# Recognition of HdeB by a designed minibinder

The target was the acid stress chaperone HdeB from the Rhizobium/Agrobacterium group: MHSLTKTFLYGLLIASVVSAMNVTSVLASEEGGNVVFNQMLKCLKLPADAPSAYDFMVVAVIKDGSADFLSINFRTPPSEWEKTAAPLIADAITQCEPYSSISGRTEFAVTRELVEAGSKN

The starting design was a 71-residue minibinder: MEIYFKEFYLDNYVFKAKDELLRKTFDTKEEAKEYGKEKAKEYILKEKKDVEVFINKLDDGKYELSIYLLN

Predicted complex (target, then binder):
């Protein structure tokens, strides 16, 4: 495992090469990811009968308000429900464009806890 | 420059991408990482491409390296 994204976490540090701390430091890049997550949540329509836990990792690259690159990934073996839900998350990200306040690579999780927390207003 | 590897299960569900530059399967994670590092360096330094690099653990226990163009 290696990383380019740690330094990207700090704006001007995007041009910096740093040791292995892009996404795991997920720290500075989480601000952009939080914007995408909170905004796409307004468009999210997950399948019925969600399991007690689910975990998606989204990588999105925002250019001019739109996701130019978009992947939905699994950190643990995905259930059939999760496989069905992945394209719906991608649809929600697209439907809730534009993301005008951010640009560049973002990475964020979509978990049951995060979705429920965001749904409380 | 540091290359970040994403380790996921089965396959990454890429829904939007400019291009898939490489997809190759290896017997071990270490082989996938080493090959991916060298190829990513070539793309970034030699071809001036920004890339995202994935390593997916497959059901058969092997590792699939994939590299996608970001720019």
């Amino acid at each position: 495992m290696h990383s380019l994204t740690k330094t990207f976490l700090y704006g001007l540090l995007i041009a910096s090469v740093v040791s292995a701390m892009n996404v795991t430091s997920v720290l500075a890049s989480e601000e952009g990811g939080n914007v995408v997550f909170n905004q796409m949540l307004k468009c999210l329509k997950l399948p019925a009968d969600a399991p007690s836990a689910y975990d998606f990792m989204v990588v999105a690259v925002i250019k001019d308000g739109s996701a130019d690159f978009l992947s939905i990934n699994f950190r643990t073996p995905p259930s059939e429900w999760e496989k069905t839900a992945a394209p719906l998350i991608a649809d929600a990200i697209t439907q809730c464009e534009p993301y005008s306040s951010i640009s560049g690579r973002t990475e964020f999780a979509v978990t049951r806890e995060l979705v429920e927390a965001g749904s409380k207003n | 420059m540091e290359i970040y590897f994403k380790e996921f299960y089965l396959d990454n569900y890429v829904f939007k991408a400019k291009d898939e530059l490489l997809r190759k399967t290896f017997d071990t994670k270490e082989e996938a990482k080493e090959y991916g590092k060298e190829k990513a360096k070539e793309y970034i330094l030699k071809e001036k491409k920004d890339v995202e690099v994935f390593i997916n653990k497959l059901d058969d226990g092997k590792y699939e390296l994939s590299i996608y163009l970001l720019n």

The binder laid its first strand alongside a target strand, making backbone hydrogen bonds to L70, I72 and F74 of HdeB. Binder Y13 and F15 reached toward the target helix around A86, while several other side chains gathered around target F69. Salt bridges engaged target E97, R105 and E107.

All structures and binding outcomes here were computed, not measured. Each design was made from the best one so far, called the reference, and compared with it.

## Y4F

Binder Y4, in the N-terminal loop, only grazed target S3, L4 and T5. Consider Y4F, which removed its hydroxyl and tended to leave predicted binding alone. The pose shifted and F4 found no lasting partner, suggesting that the hydroxyl had contributed little. The reference stood.

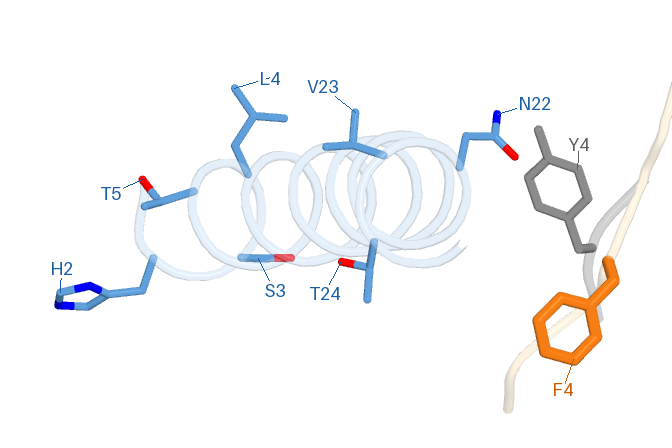
Y4F near target S3, L4 and T5, with the old side chain gray, the new one orange and target residues blue. The close-ups each come from a single predicted structure, whose polar contacts are dashed; the text follows the consensus of the predictions, so the two can differ.

## Y4Q and E52F

Y4Q altered the same loop position, while E52F replaced a third-strand glutamate that lay against target F69 and formed a salt bridge with R105. Against the target, the modelled variant performed on par with the reference.

In a shifted pose, Q4 brushed target I14, and F52 covered target V59, V61, F69 and R105. Binder D50 took over the salt bridge, perhaps compensating for the missing glutamate. Neither change was kept.

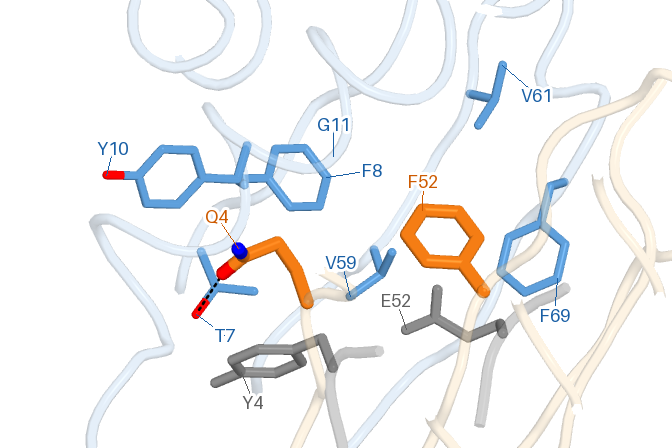
Y4Q and E52F, with target residues including V59, V61 and F69.

## E2D

E2D shortened an acidic loop residue that had only marginal contact with target L4. The binder bearing it was predicted to stick as well as the reference. D2 made no persistent contact, consistent with a peripheral position, and E2 stayed.

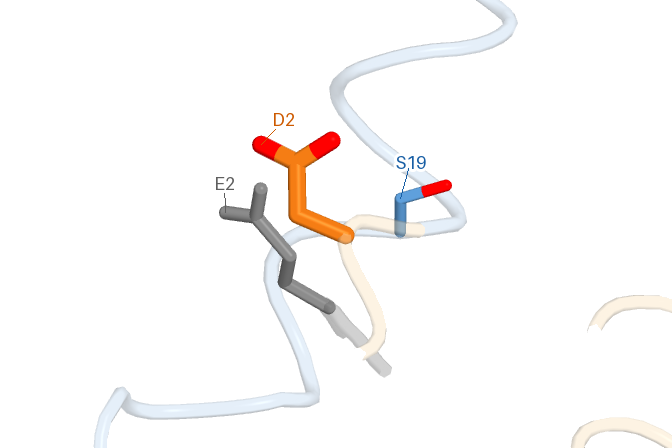
E2D with target S19, the old binder laid onto the new pose.

## F15L and N71V

Binder F15 made a backbone hydrogen bond to target L70 and rested against I72, A86, P87 and A90. The binder's terminal N71 had no regular partner. Together, F15L and N71V were a predicted setback and were dropped.

The complex could not be modelled with confidence, so the new contacts were unknown. Leucine may have filled the hydrophobic site less well, but the two changes could not be separated.

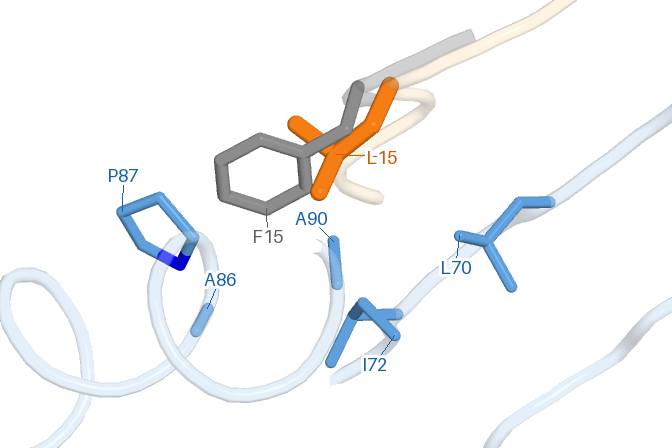
F15L with target L70, I72, A86, P87 and A90.

## N12T and Y13I

In the binder's first strand, N12 skimmed target I72 and N73. Y13 paired with the backbone of target I72 and touched I72, F74, K83 and A86. Consider N12T with Y13I, a combination that tended to improve computed binding.

T12 now lay against target N73 and hydrogen-bonded to it, while I13 kept the backbone bond and the F74 contact. The pose shifted, bringing binder Y4 onto target R105. Threonine and isoleucine are β-branched and favor extended backbones, so they may have steadied the strand pairing. Both entered the reference.

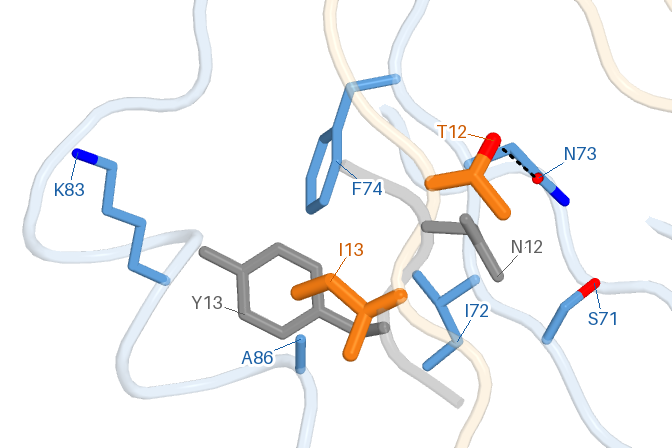
N12T and Y13I with target I72, N73, F74, K83 and A86.

## L10W

L10W enlarged a first-strand residue lying against target R75, T76 and P77. Against the target, this variant was predicted to outperform the reference, and it was carried forward.

W10 kept those contacts and added a backbone hydrogen bond to target F74, while binder Y9 settled onto target M57, N73 and F74. The benefit may have come from a better seating of this segment more than from the large ring itself.

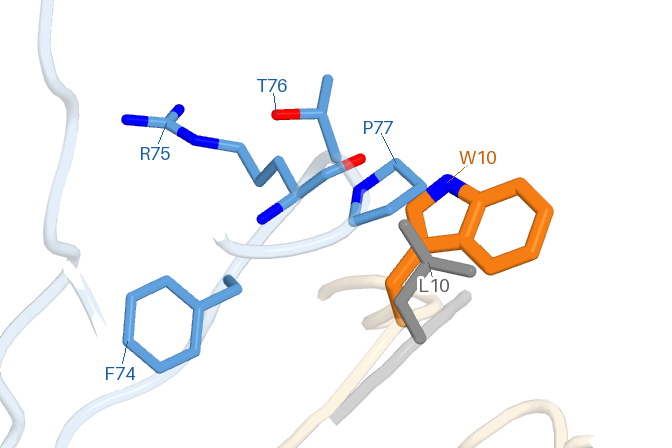
L10W with target F74, R75, T76 and P77.

## D11I and Y68V

Binder D11 bonded to the backbone of target F74 and touched P78, while Y68, in the binder's fourth strand, leaned on target F69. The binder bearing D11I and Y68V was predicted to stick far worse than the reference and was discarded.

The pose shifted, yet both new residues retained the old contacts, leaving the size of the loss unexplained. Either the lost charge or the smaller side chain beside F69 could have mattered.

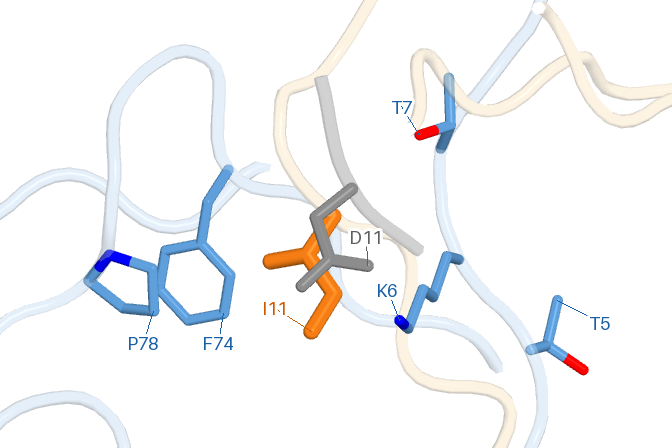
D11I with target F74 and P78, the old binder superposed on the new pose.

## A17K

Binder A17, in the loop after the first strand, sat against target F69. A17K was a large predicted setback and was not kept. K17 held no stable target contact, suggesting that a long, charged side chain could not use the space where a methyl group had met the aromatic ring.

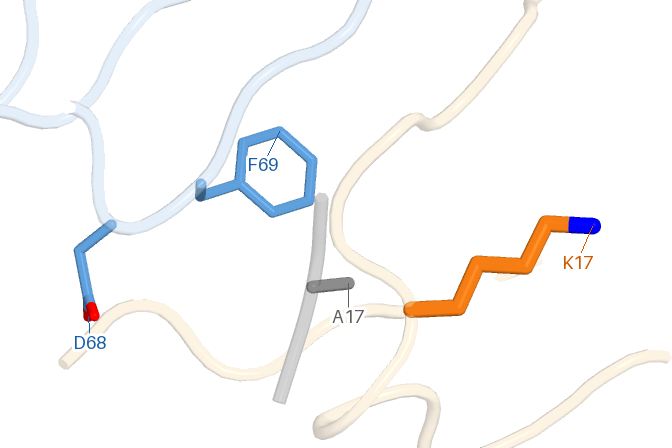
A17K with target D68 and F69.

## Y4D

In this reference, binder Y4 lay against target R105. Consider Y4D, which tended to worsen predicted binding. The pose moved and D4 merely grazed target K6.

Aspartate might have been expected to pair with arginine, but it apparently could not replace the broad face of a ring. The earlier, tolerated substitutions had been made before Y4 acquired this contact. Tyrosine stayed.

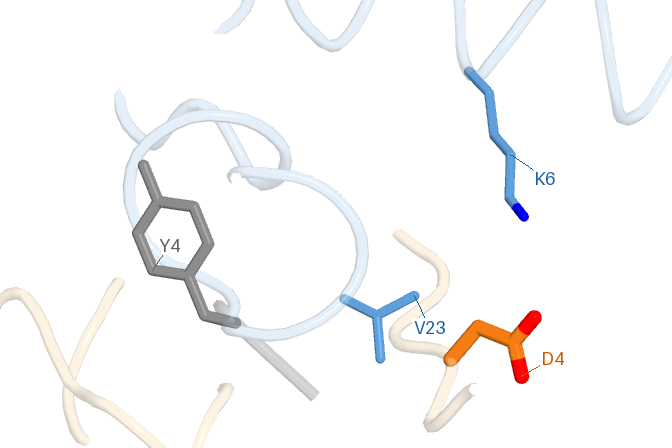
Y4D with target K6 and V23, the old binder laid onto the new pose.

## K6N

K6N removed a binder loop lysine that formed a salt bridge with target E107. Against the target, the modelled variant performed better than the reference and replaced it.

N6 touched target R105 only lightly. The lysine had lain near that arginine in the starting design, so relief of repulsion between like charges may have outweighed the lost salt bridge.

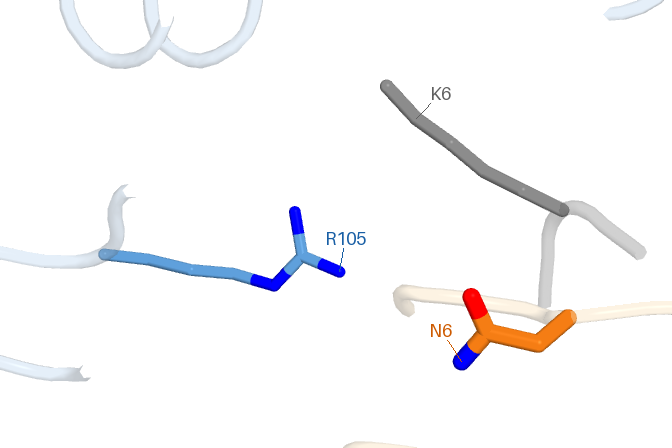
K6N with target R105, the old binder superposed on the new pose.

## M1T and F15L

Binder M1 had no consistent contact, whereas F15 lay against target L70, I72, A86, P87 and A90. The binder bearing M1T and F15L was expected to stick less well than the reference and was set aside.

T1 remained unengaged. L15 kept its backbone bond but packed against only P87 and A90, and in the shifted pose binder K16 lost its salt bridge to target E97. A second loss involving F15L cast suspicion on leucine, although neither design isolated it.

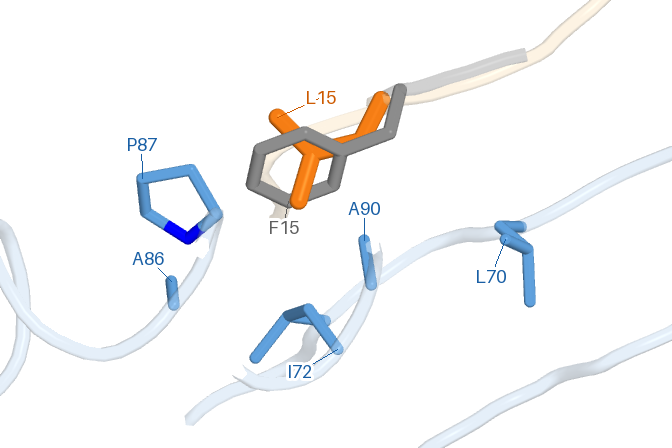
F15L beside target L70, I72, A86, P87 and A90.

## W10D and F15M

Binder W10 bonded to the backbone of target F74 and touched T76 and P77, while F15 spanned the target's strand and helix. W10D with F15M was, by prediction, likely a wash, and neither was adopted.

D10 lost the backbone bond but touched target P78 and formed a salt bridge with K83. M15 kept its own backbone bond and packed against only A90. The salt bridge may have offset these losses, or flexible methionine may have been easier to accommodate than leucine. Reduced packing at position 15 did not by itself foretell the outcome.

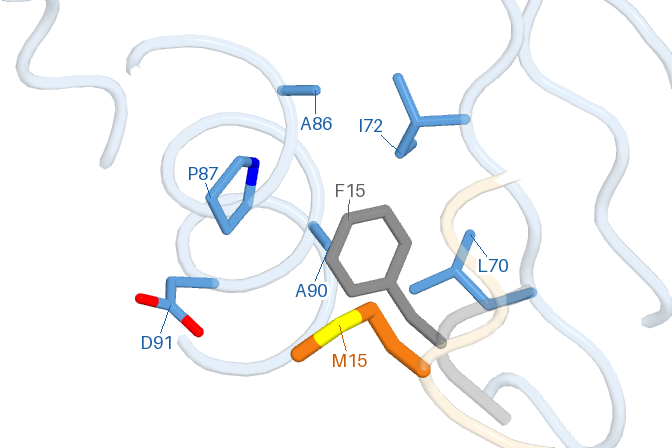
F15M with target L70, I72, A86, P87, A90 and D91.

## Y9Q

Binder Y9, just before the first strand, spread over target M57, N73, F74 and R75. Consider Y9Q, which tended to weaken computed binding. Q9 made only glancing contact with F74, probably because a flexible polar side chain lacked the ring's packing surface. Y9 was retained.

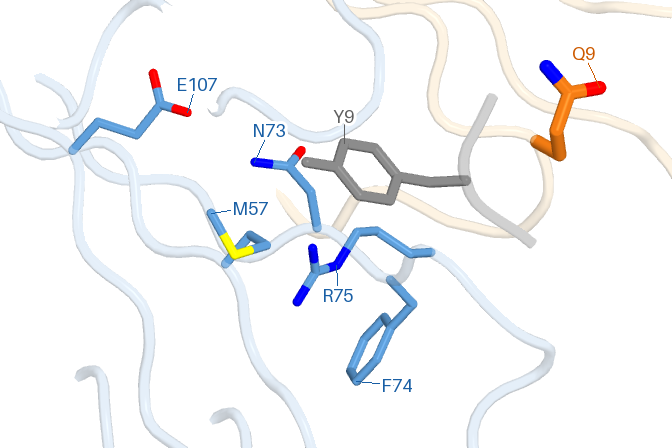
Y9Q with target M57, N73, F74, R75 and E107.

## F5I and W10S

F5I altered a binder loop residue with no lasting target contact. W10S shrank the residue that touched target T76 and P77 and paired with F74. Against the target, the variant was predicted to perform better, and it became the reference.

I5 remained unengaged. S10 kept the backbone pairing and the T76 contact, adding hydrogen bonds to the backbone of target F74 and R75. Elsewhere, binder N71 bonded to the backbone of target D68. A small hydroxyl-bearing residue plausibly suited the exposed backbone around R75, although F5I may also have contributed.

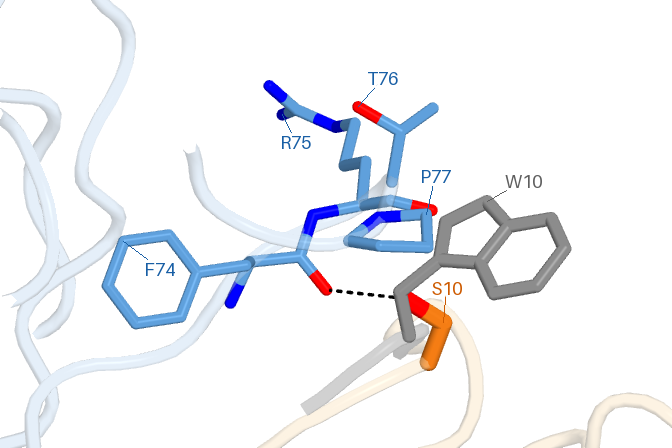
W10S with target F74, R75, T76 and P77.

## S10Q and L70A

Binder S10 bonded to target F74 and R75, and the binder's own L70 covered target V61, D68 and F69. The binder bearing S10Q and L70A was predicted to stick worse than the reference and was not pursued.

Q10 kept the strand pairing but lacked serine's extra bonds. A70 reached only F69, and binder N71 lost its hold on target D68. Either the lost hydrogen bonds or the thinner packing could have been responsible.

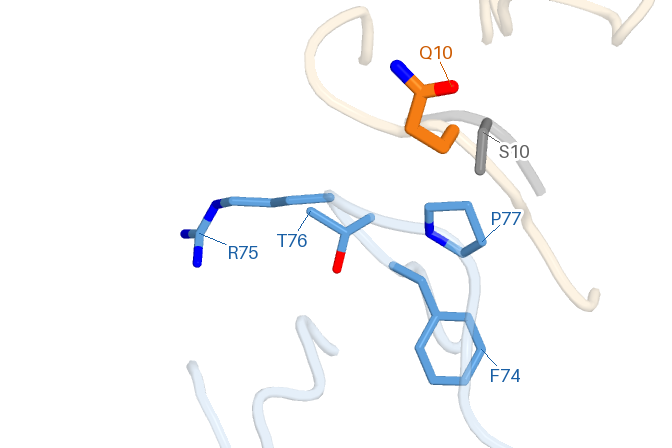
S10Q with target F74 through P77, the old binder laid onto the new pose.

## D11E

Binder D11 paired with the backbone of target F74 and lay against F74 and P78. D11E was likely a wash for predicted binding. E11 preserved the charge and those contacts, which may explain the tolerance, although binder S10 and N71 each lost a hydrogen bond. Aspartate stayed.

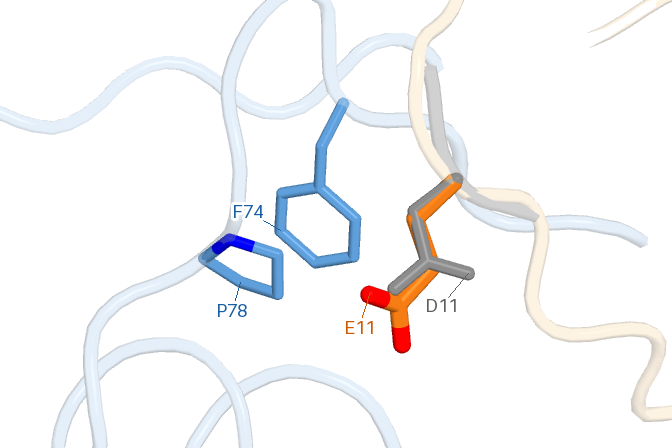
D11E with target F74 and P78.

## Y9L and K37I

Binder Y9 now hydrogen-bonded to target E107 as well as covering M57, N73 and F74. K37, in the binder's helix, had no stable target contact. Consider Y9L with K37I, which tended to leave modelled binding unchanged.

L9 touched only N73, but a shift in pose added packing of binder E52 on target R105 and binder F54 on target N73. These gains may have balanced the losses, which included the salt bridge to target E97. Neither change was kept.

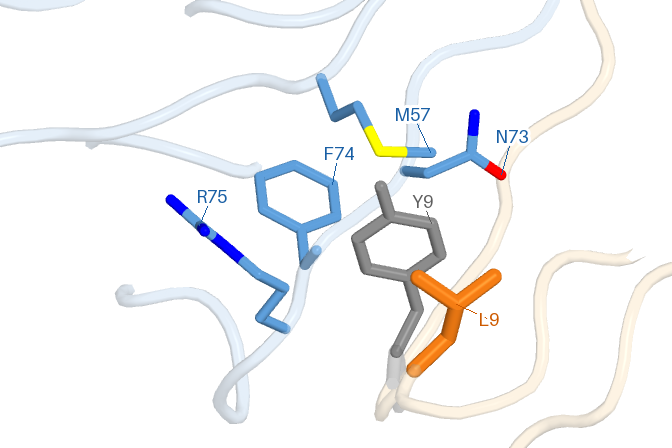
Y9L with target M57, N73, F74 and R75, the old binder superposed on the new pose.

## The final design

The best design emerged from F5I and W10S and was predicted to bind far better than the start, with a confidently modelled interface. Relative to the starting sequence, it carried F5I, K6N, L10S, N12T and Y13I: MEIYINEFYSDTIVFKAKDELLRKTFDTKEEAKEYGKEKAKEYILKEKKDVEVFINKLDDGKYELSIYLLN

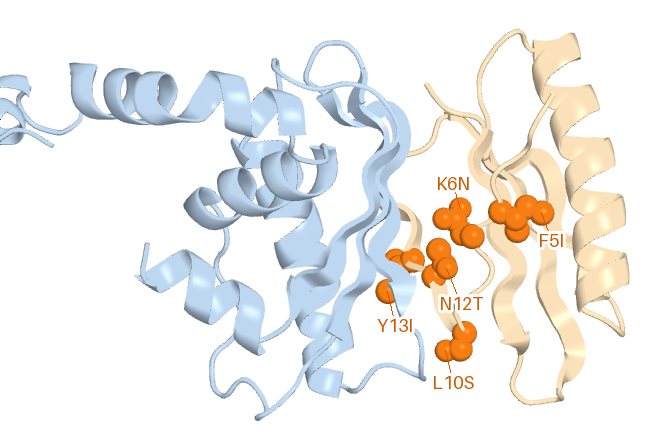
The final complex, with the target pale blue, the binder pale orange and side chains that differ from the start as orange spheres.

## What HdeB wants from a binder

The predictions favored a binder strand, positions 10 to 16, paired with the target backbone from L70 to F74. Serine at 10 and β-branched residues at 12 and 13 suited it, although all arrived in paired changes. Position 11 accepted either acidic residue, and phenylalanine at 15 gave the broadest packing between target strand and helix.

In the preceding loop, the models favored tyrosine at 4 and neutral asparagine at 6 beside target R105, with an aromatic or hydrophobic residue at 9. Target F69 was surrounded by binder V14, K16, A17, E52, F54, Y68 and L70, a largely hydrophobic group in which position 17 appeared to need a small side chain.

The clearest choices to avoid were lysine at 17, aspartate at 4 and glutamine at 9. With less certainty about the individual cause, the predictions also disfavored leucine at 15, S10Q with L70A and, strongly, D11I with Y68V.